Nanobody variants against a molybdopterin synthase sulfur carrier subunit

A phenylalanine on one of the target's strands stands out at this site, with side chains from the nanobody's CDR2 loop gathered against it. The target is the molybdopterin synthase sulfur carrier subunit from Alphaproteobacteria.

Target sequence: MKLLYFAWVREKIGQTEENLPLPEGVSTVGGLISWLRARSPGHAAAFADPRLIRCAIGQEFAGLDTPLAGAAEVAFFPPVTGG

Starting nanobody: QVQLVESGGGLVQAGGSLRLSCAASGLTSDSYIIAWFRRAPGKEREFVAAILLKIGFPYYADSVKGRFTISRDHAKNTVSLQMNSLRPEDTAVYYCAAVSDDYIEGMPLDSGYDYWGQGTRVTVSA

Co-folded model of the target and the binder:
Amino acid sequence: MKLLYFAWVREKIGQTEENLPLPEGVSTVGGLISWLRARSPGHAAAFADPRLIRCAIGQEFAGLDTPLAGAAEVAFFPPVTGG
Amino acid sequence: QVQLVESGGGLVQAGGSLRLSCAASGLTSDSYIIAWFRRAPGKEREFVAAILLKIGFPYYADSVKGRFTISRDHAKNTVSLQMNSLRPEDTAVYYCAAVSDDYIEGMPLDSGYDYWGQGTRVTVSA
Repeated sequence: MKLLYFAWVREKIGQTEENLPLPEGVSTVGGLISWLRARSPGHAAAFADPRLIRCAIGQEFAGLDTPLAGAAEVAFFPPVTGG
Repeated sequence: QVQLVESGGGLVQAGGSLRLSCAASGLTSDSYIIAWFRRAPGKEREFVAAILLKIGFPYYADSVKGRFTISRDHAKNTVSLQMNSLRPEDTAVYYCAAVSDDYIEGMPLDSGYDYWGQGTRVTVSA
């Protein structure tokens, strides 16, 4: 599974992407975020408040309860600004 | 230097379709946001659609959602706007715009684009 990081999420983590097997016991986007927070201080900082993170699987937004089953890529990026 | 070239504009009857293309060159990474804006005569420029280039993730203005589709060609840094069910109010000059996602706090939709094309004219007759 490939994880993709954008904008300030990328800057805090220090990587543009990671290739990881799905961690044991992780089945949803929210579970993945919780697991990722423990990987490094950068991951902890990036995922400190999940409400400030948007996630996409394919071309669709994915909420915290969205299952990860079958996903090849998961993208993390900031919310929209503007209006 | 980033350069953007629009093509595909023209005259079409209401209910018709057009496909616009934006050819991007000089991109320094694949972390760009590419967007379409439009300006009708006597009106302010307005956001139409944007795409996060690396993954093809789309954003749309409410006025075009369901009618327009933004997409990318992985190999050519070309972004397309498929415009279906066109209305006379879609008449405008359409501009391609780009910005790198470095140093941004949120995904820009209506402002913050650094690079602009020259525009391609779309006219939708009643």

Numbering runs sequentially along each chain rather than by an antibody scheme. All structures and binding outcomes here come from computation, not measurement.

That phenylalanine is target Phe6, met at the start by binder Leu52, Lys54 and Ile55. The binder's CDR3 loop reaches target Arg10, on a helix, and the target loop from Pro78 to Thr81. Each candidate is made from and compared with the baseline, meaning the best design so far.

1. What happens when CDR3 takes G106D, M107L, L109P and S111G together? The candidate scores below the baseline. Binder Met107 originally lies along target Phe77 to Val80 and forms backbone hydrogen bonds with Pro79 and Thr81, while binder Leu109 rests on target Val80. Moving glycines and adding a proline may reshape this stretch, but the candidate has no reliable pose, and no single substitution can be blamed.

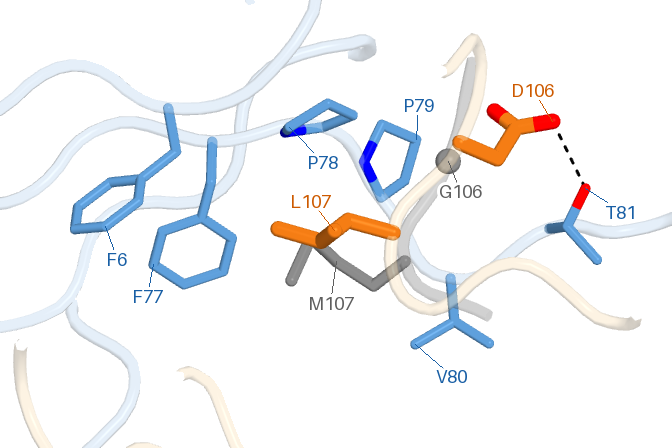
M107L and G106D are shown near target Phe6 and Phe77 to Thr81, with old side chains gray, new ones orange and target residues blue. The close-ups each come from a single predicted structure, whose polar contacts are dashed; only those that persist from model to model count as bonds in the text.

2. How does P108N fare alone in CDR3? It is predicted to be harmful. Binder Pro108 only grazes target Thr81, so there is little direct contact to lose, yet the asparagine version cannot be placed with confidence. Proline restricts the backbone, and it may hold the neighboring binder residues in position against the target.

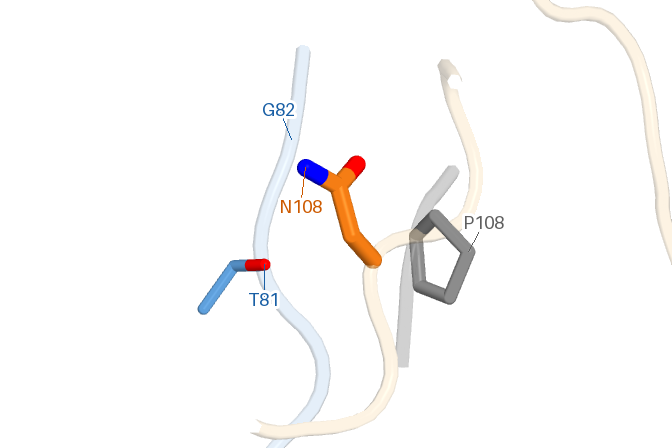
P108N is shown beside target Thr81 and Gly82.

3. What comes of K54Y and G56L in CDR2, with D102H and G106D in CDR3? The set is computed to be unfavorable. In the baseline, binder Lys54 forms a salt bridge with target Glu17, and binder Asp102 forms one with target Arg10, despite sitting near the like-charged Glu11. The candidate replaces both charged side chains and two flexible glycines. Either kind of change could matter, and no dependable pose emerges to separate them.

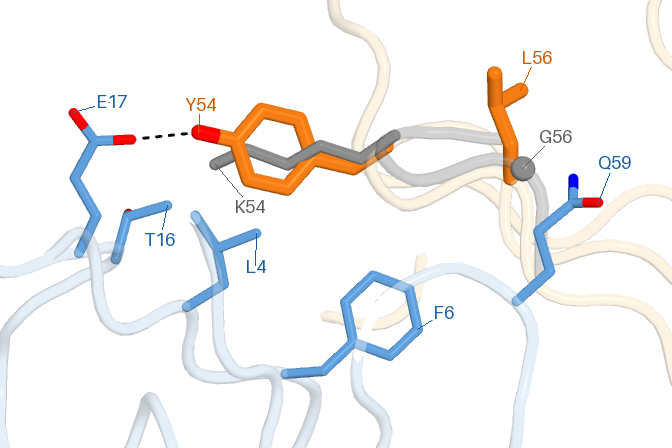
K54Y and G56L appear with target Phe6, Glu17 and Gln59.

4. Where do G56S, F57L, I104F and M107L leave the design? Together they are predicted to be harmless, scoring about level with the baseline, which stays. In CDR2, Ser56 settles against target Gln59 and Leu57 keeps the phenylalanine's partners. In CDR3, Phe104 only brushes target Ala7, and Leu107 retains Phe77 but gives up Pro78 to Val80. Elsewhere, binder Tyr59 gains target Phe61 while binder Lys54 loses its salt bridge, so gains and losses may cancel.

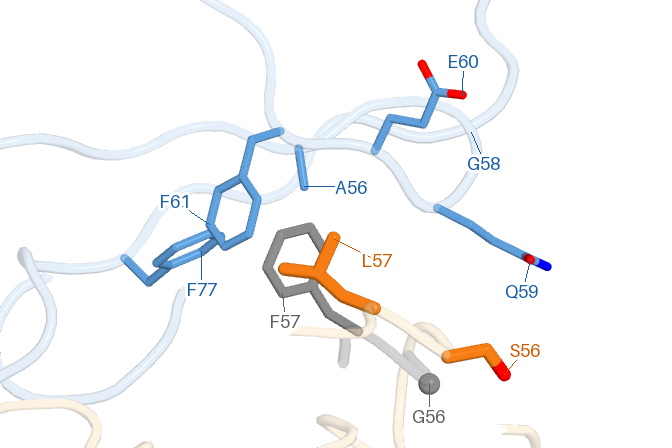
F57L and G56S are drawn with target Ala56, Gln59, Glu60, Phe61 and Phe77.

5. What does D101S do in CDR3? It is expected to reduce affinity sharply. Binder Asp101 lies against target Ala7, hydrogen bonds to its backbone and pairs with target Arg10. Serine is shorter and uncharged, and with it the complex is no longer modelled confidently. Since this substitution stands alone, it suggests that aspartate's combination of reach and polarity suits this spot.

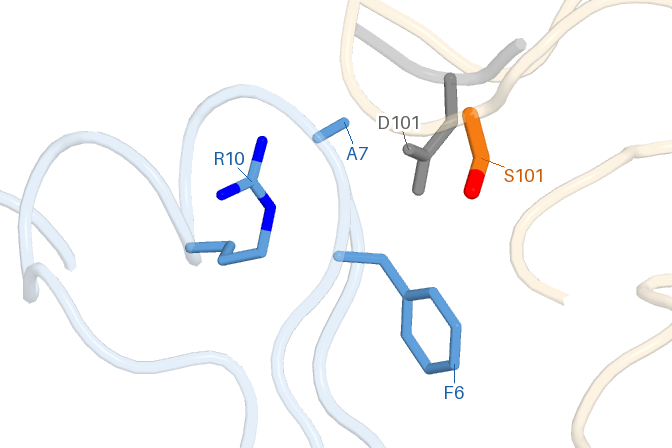
D101S is shown with target Phe6, Ala7 and Arg10.

6. How do K54V, I55Y and P58Q in CDR2 combine with D102E in CDR3? The result is far inferior by the score. Binder Lys54 and Ile55 both lean on target Phe6 in the baseline, and a short valine beside a bulky tyrosine may fit that ring poorly. The candidate also loses a proline and lengthens the acid facing target Arg10. Its placement is uncertain, so the cause remains open.

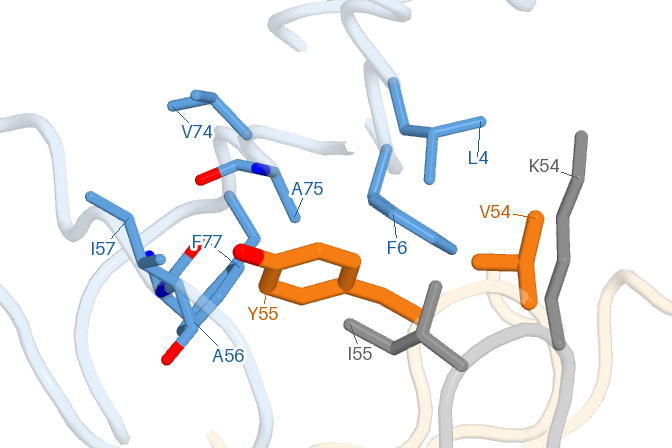
I55Y and K54V are shown near target Leu4, Phe6, Ala75 and Phe77, with the variant laid onto the earlier design's pose.

7. And G56S by itself? This CDR2 substitution scores below the baseline. Binder Gly56 makes only glancing contact with target Gln59. Serine rests against that residue in candidate 4, but here it yields no trustworthy pose. The contacts do not explain the result, though glycine may allow a backbone shape that the loop prefers.

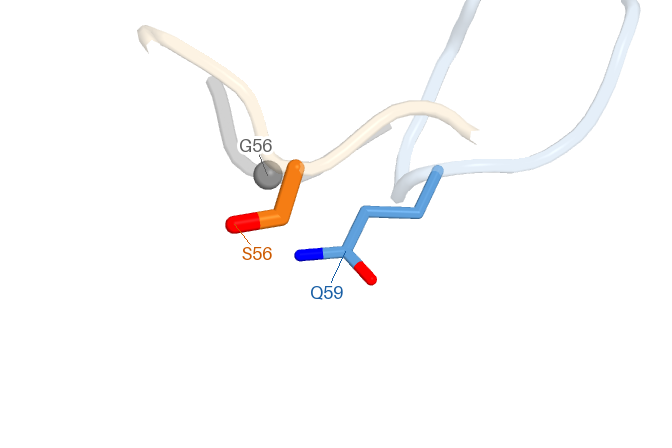
G56S appears next to target Gln59.

8. And F57L by itself? It is expected to enhance affinity greatly, and the candidate becomes the baseline. Binder Leu57 in CDR2 meets the same target residues as the phenylalanine: Ala56, Gln59, Glu60, Phe61 and Phe77. Binder Leu109 also picks up target Gly82. With the partners at position 57 unchanged, a plausible reading is that a smaller, nonaromatic side chain fits them more comfortably. The other substitutions in candidate 4 apparently mask this benefit.

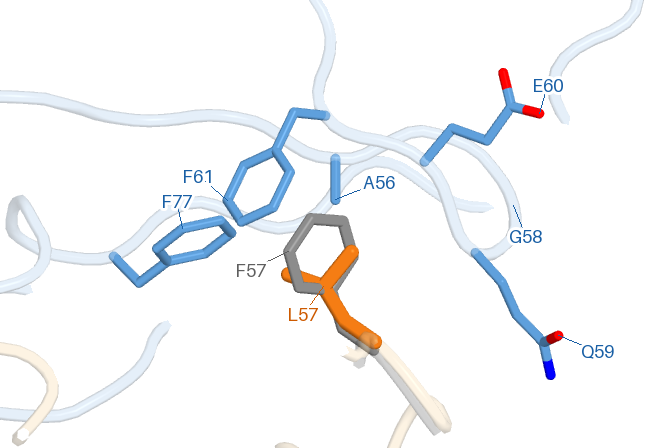
F57L is shown among target Ala56, Gln59, Glu60, Phe61 and Phe77.

9. What follows from K54A in CDR2, with G106T, L109Y and S111D in CDR3? The candidate is superior by the score, and all four carry forward. Binder Ala54 keeps target Phe6 but cannot pair with Glu17. Binder Tyr109 only skims the target loop that leucine rested on, and Thr106 and Asp111 make no lasting target contact. Hydrogen bonds to target Ala7 and Trp8 also go. However, binder Asp101 and Ile104 now reach target Phe6, and binder Ile55 reaches target Ala75. This repacking may explain the gain, though no one substitution can be credited.

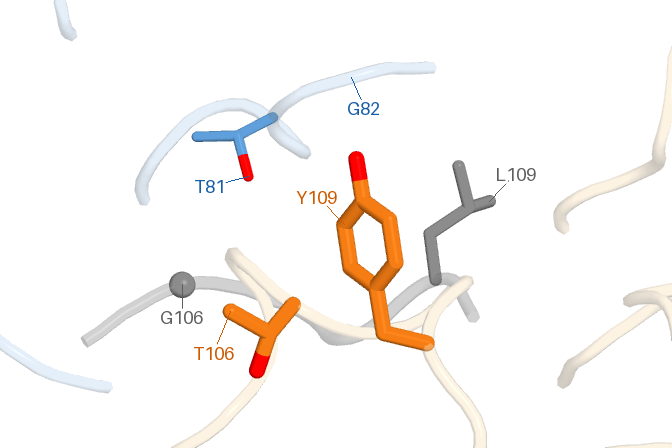
L109Y and G106T are shown with target Thr81 and Gly82, with the old binder laid onto the new pose.

10. What is the effect of G56L and L57F in CDR2, with D101E and E105A in CDR3? They are computed to be strongly unfavorable. Binder Glu101 preserves the contacts with target Phe6 and Arg10, and binder Leu56 hardly meets target Gln59. Binder Glu105 by now lies on target Pro78 and hydrogen bonds with Thr81, whereas alanine keeps only the bond between backbones. Reversing the helpful F57L probably contributes too, although that position's partners stay the same.

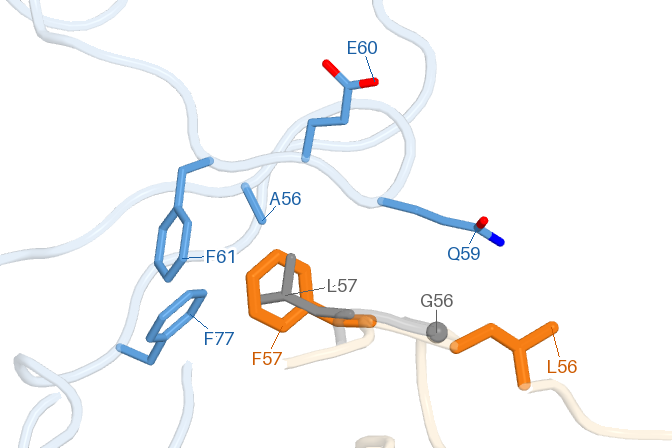
L57F and G56L appear with target Ala56, Gln59, Glu60, Phe61 and Phe77.

11. What if G56L and L57F come instead with Y59F and D101L? This candidate scores far below the baseline. Binder Tyr59 in CDR2 had rested on target Phe61 and Val80, and it now loses its hydroxyl. Leucine at binder position 101 replaces an acid that faced target Arg10 with a hydrocarbon. The larger ring also returns at position 57, and without a credible pose these possible costs cannot be untangled.

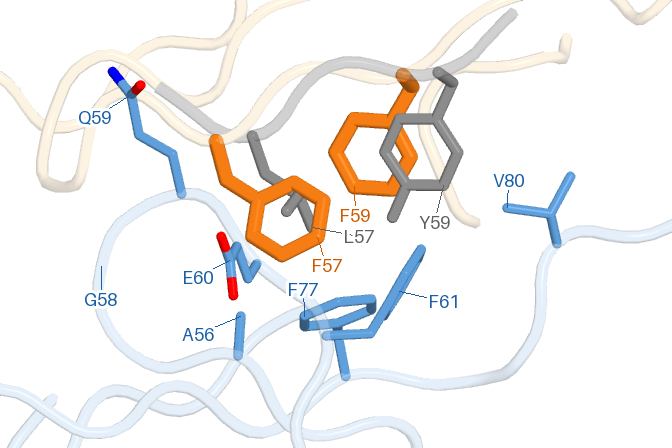
L57F and Y59F are drawn near target Gln59, Phe61, Phe77 and Val80.

12. How does the design respond to L57A in CDR2, with D101Q, I104D and E105M in CDR3? The combination is predicted to be very harmful. Binder Ile104 sits against target Phe6 and Phe77 in the baseline, an aromatic setting likely to disfavor a charged aspartate. Alanine probably underfills the space held by binder Leu57, and the acids touching target Phe6 and Pro78 change too. These are inferences from the old contacts, as the new arrangement is unresolved.

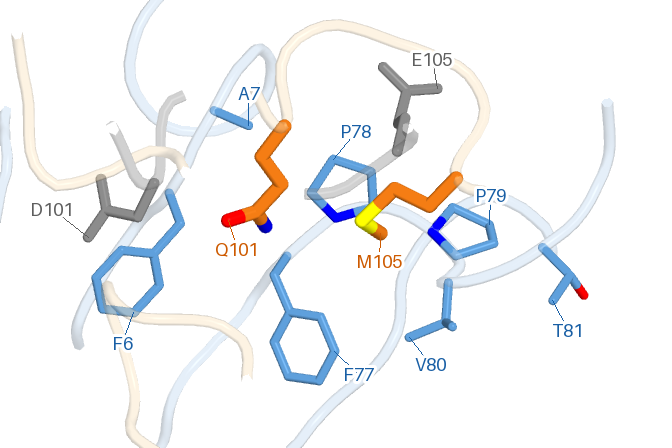
E105M and D101Q are shown with target Phe6, Ala7 and Phe77 to Thr81.

13. What does shortening a CDR3 acid through E105D do? It is expected to reduce affinity. Binder Asp105 keeps the backbone hydrogen bonds to target Thr81 but loses glutamate's contact with Pro78. Because the charge is unchanged, the comparison points to length: glutamate's extra methylene may be what lets it lie against the proline ring.

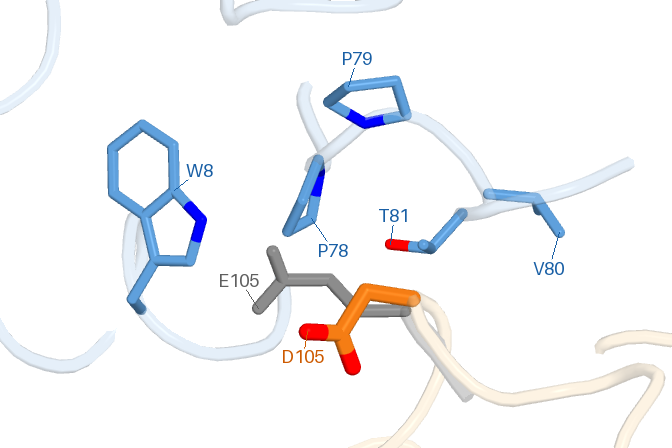
E105D appears with target Trp8 and Pro78 to Thr81.

14. How does A54K, returning lysine to CDR2, compare? It scores above the baseline and is carried forward. Binder Lys54 touches target Phe6, as alanine does, without regaining the salt bridge to Glu17. Its longer side chain may cover the ring better. Yet binder Ile55 loses target Ala75, and binder Asp101 loses its salt bridge to target Arg10, so the contacts alone do not account for the gain.

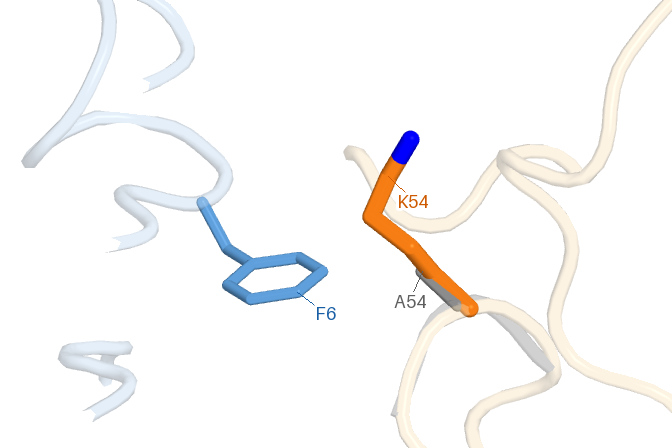
A54K is shown beside target Phe6.

15. What about a lysine farther along CDR2, through Y59K? It is computed to be highly unfavorable. Binder Tyr59 spans target Phe61 and Val80, while lysine keeps Val80 and reaches Gly83 but leaves Phe61. Binder Ile55 and Ile104 also come off target Phe6. The tyrosine ring therefore seems both to suit its aromatic neighbor and to help seat the wider interface.

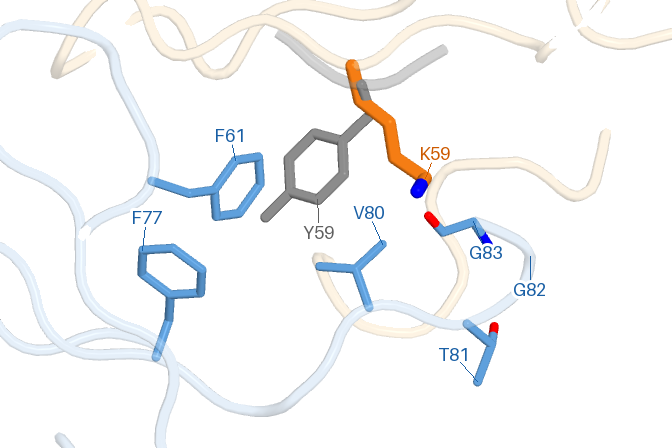
Y59K is drawn with target Phe61, Phe77 and Val80 to Gly83.

16. What results from G56S in CDR2, with E105A, Y109L and D114A in CDR3? The candidate is markedly inferior by the score. The nanobody shifts on the target: binder residue 105 leaves target Pro78 and Thr81 for a faint contact with Arg51, and binder Leu109 lands on target Ala48. Binder Ser56 and Ala114 have no stable target partner, and Ile55 and Ile104 lose target Phe6. Removing Glu105 may loosen CDR3, in line with candidate 13, but its share is not isolated.

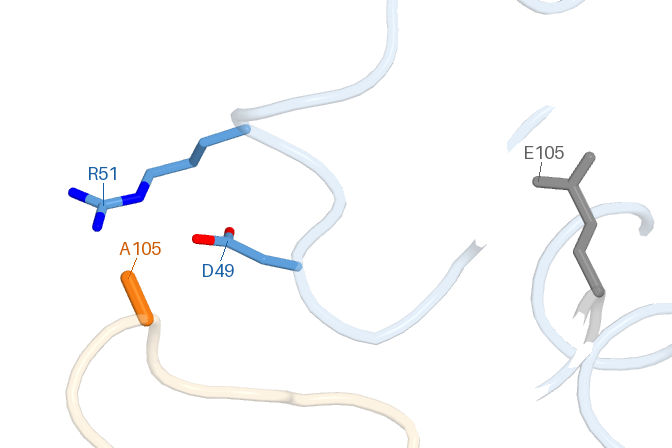
E105A is shown near target Asp49 and Arg51, with the old binder laid onto the new pose.

17. How does L57Y fare in CDR2? It is predicted to be harmful. Binder Tyr57 keeps leucine's target partners and adds Gln59, but binder Leu52 loses target Phe6 and binder Tyr59 loses target Phe61. As with phenylalanine, an aromatic ring may be too bulky here, making its own contacts at its neighbors' expense.

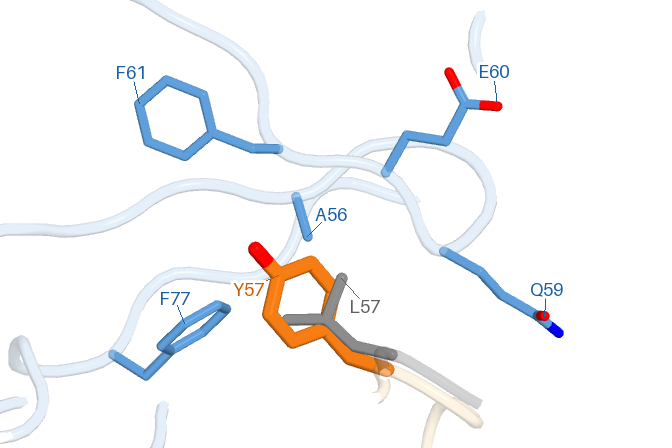
L57Y appears among target Ala56, Gln59, Glu60, Phe61 and Phe77.

The best design overall is candidate 14, which differs from the start by F57L, G106T, L109Y and S111D. It scores far above the starting nanobody, and its interface is predicted with confidence.

Final sequence: QVQLVESGGGLVQAGGSLRLSCAASGLTSDSYIIAWFRRAPGKEREFVAAILLKIGLPYYADSVKGRFTISRDHAKNTVSLQMNSLRPEDTAVYYCAAVSDDYIETMPYDDGYDYWGQGTRVTVSA

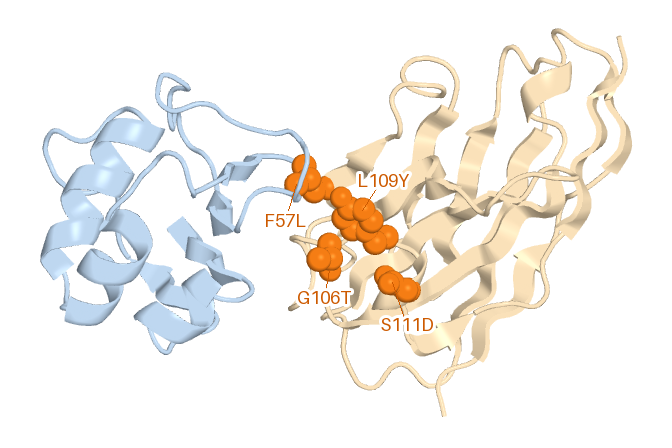
The whole final complex is shown with the target pale blue, the binder pale orange and the side chains that differ from the start as orange spheres.

What, then, does this target want from a binder? The predictions favor close, largely nonpolar packing on target Phe6, Phe61 and Phe77. The clearest preference is for leucine at binder position 57, ahead of phenylalanine or tyrosine. Binder Tyr59 supplies a ring against target Phe61 and Val80, while binder Leu52, Lys54, Ile55, Asp101 and Ile104 surround target Phe6. Lysine is preferred to alanine at 54, and aspartate to serine at 101.

In the rest of CDR3, the favored design pairs Asp102 with target Arg10, rests Pro108 on target Val80, and uses Glu105 to reach target Pro78 while its backbone bonds to Thr81. The predictions argue against aromatic bulk at binder position 57, lysine at 59, a shorter acid at 105, and giving up Gly56 or Pro108, which may shape the loops. Substitutions seen only in groups, including those retained at 106, 109 and 111, are less certain guides.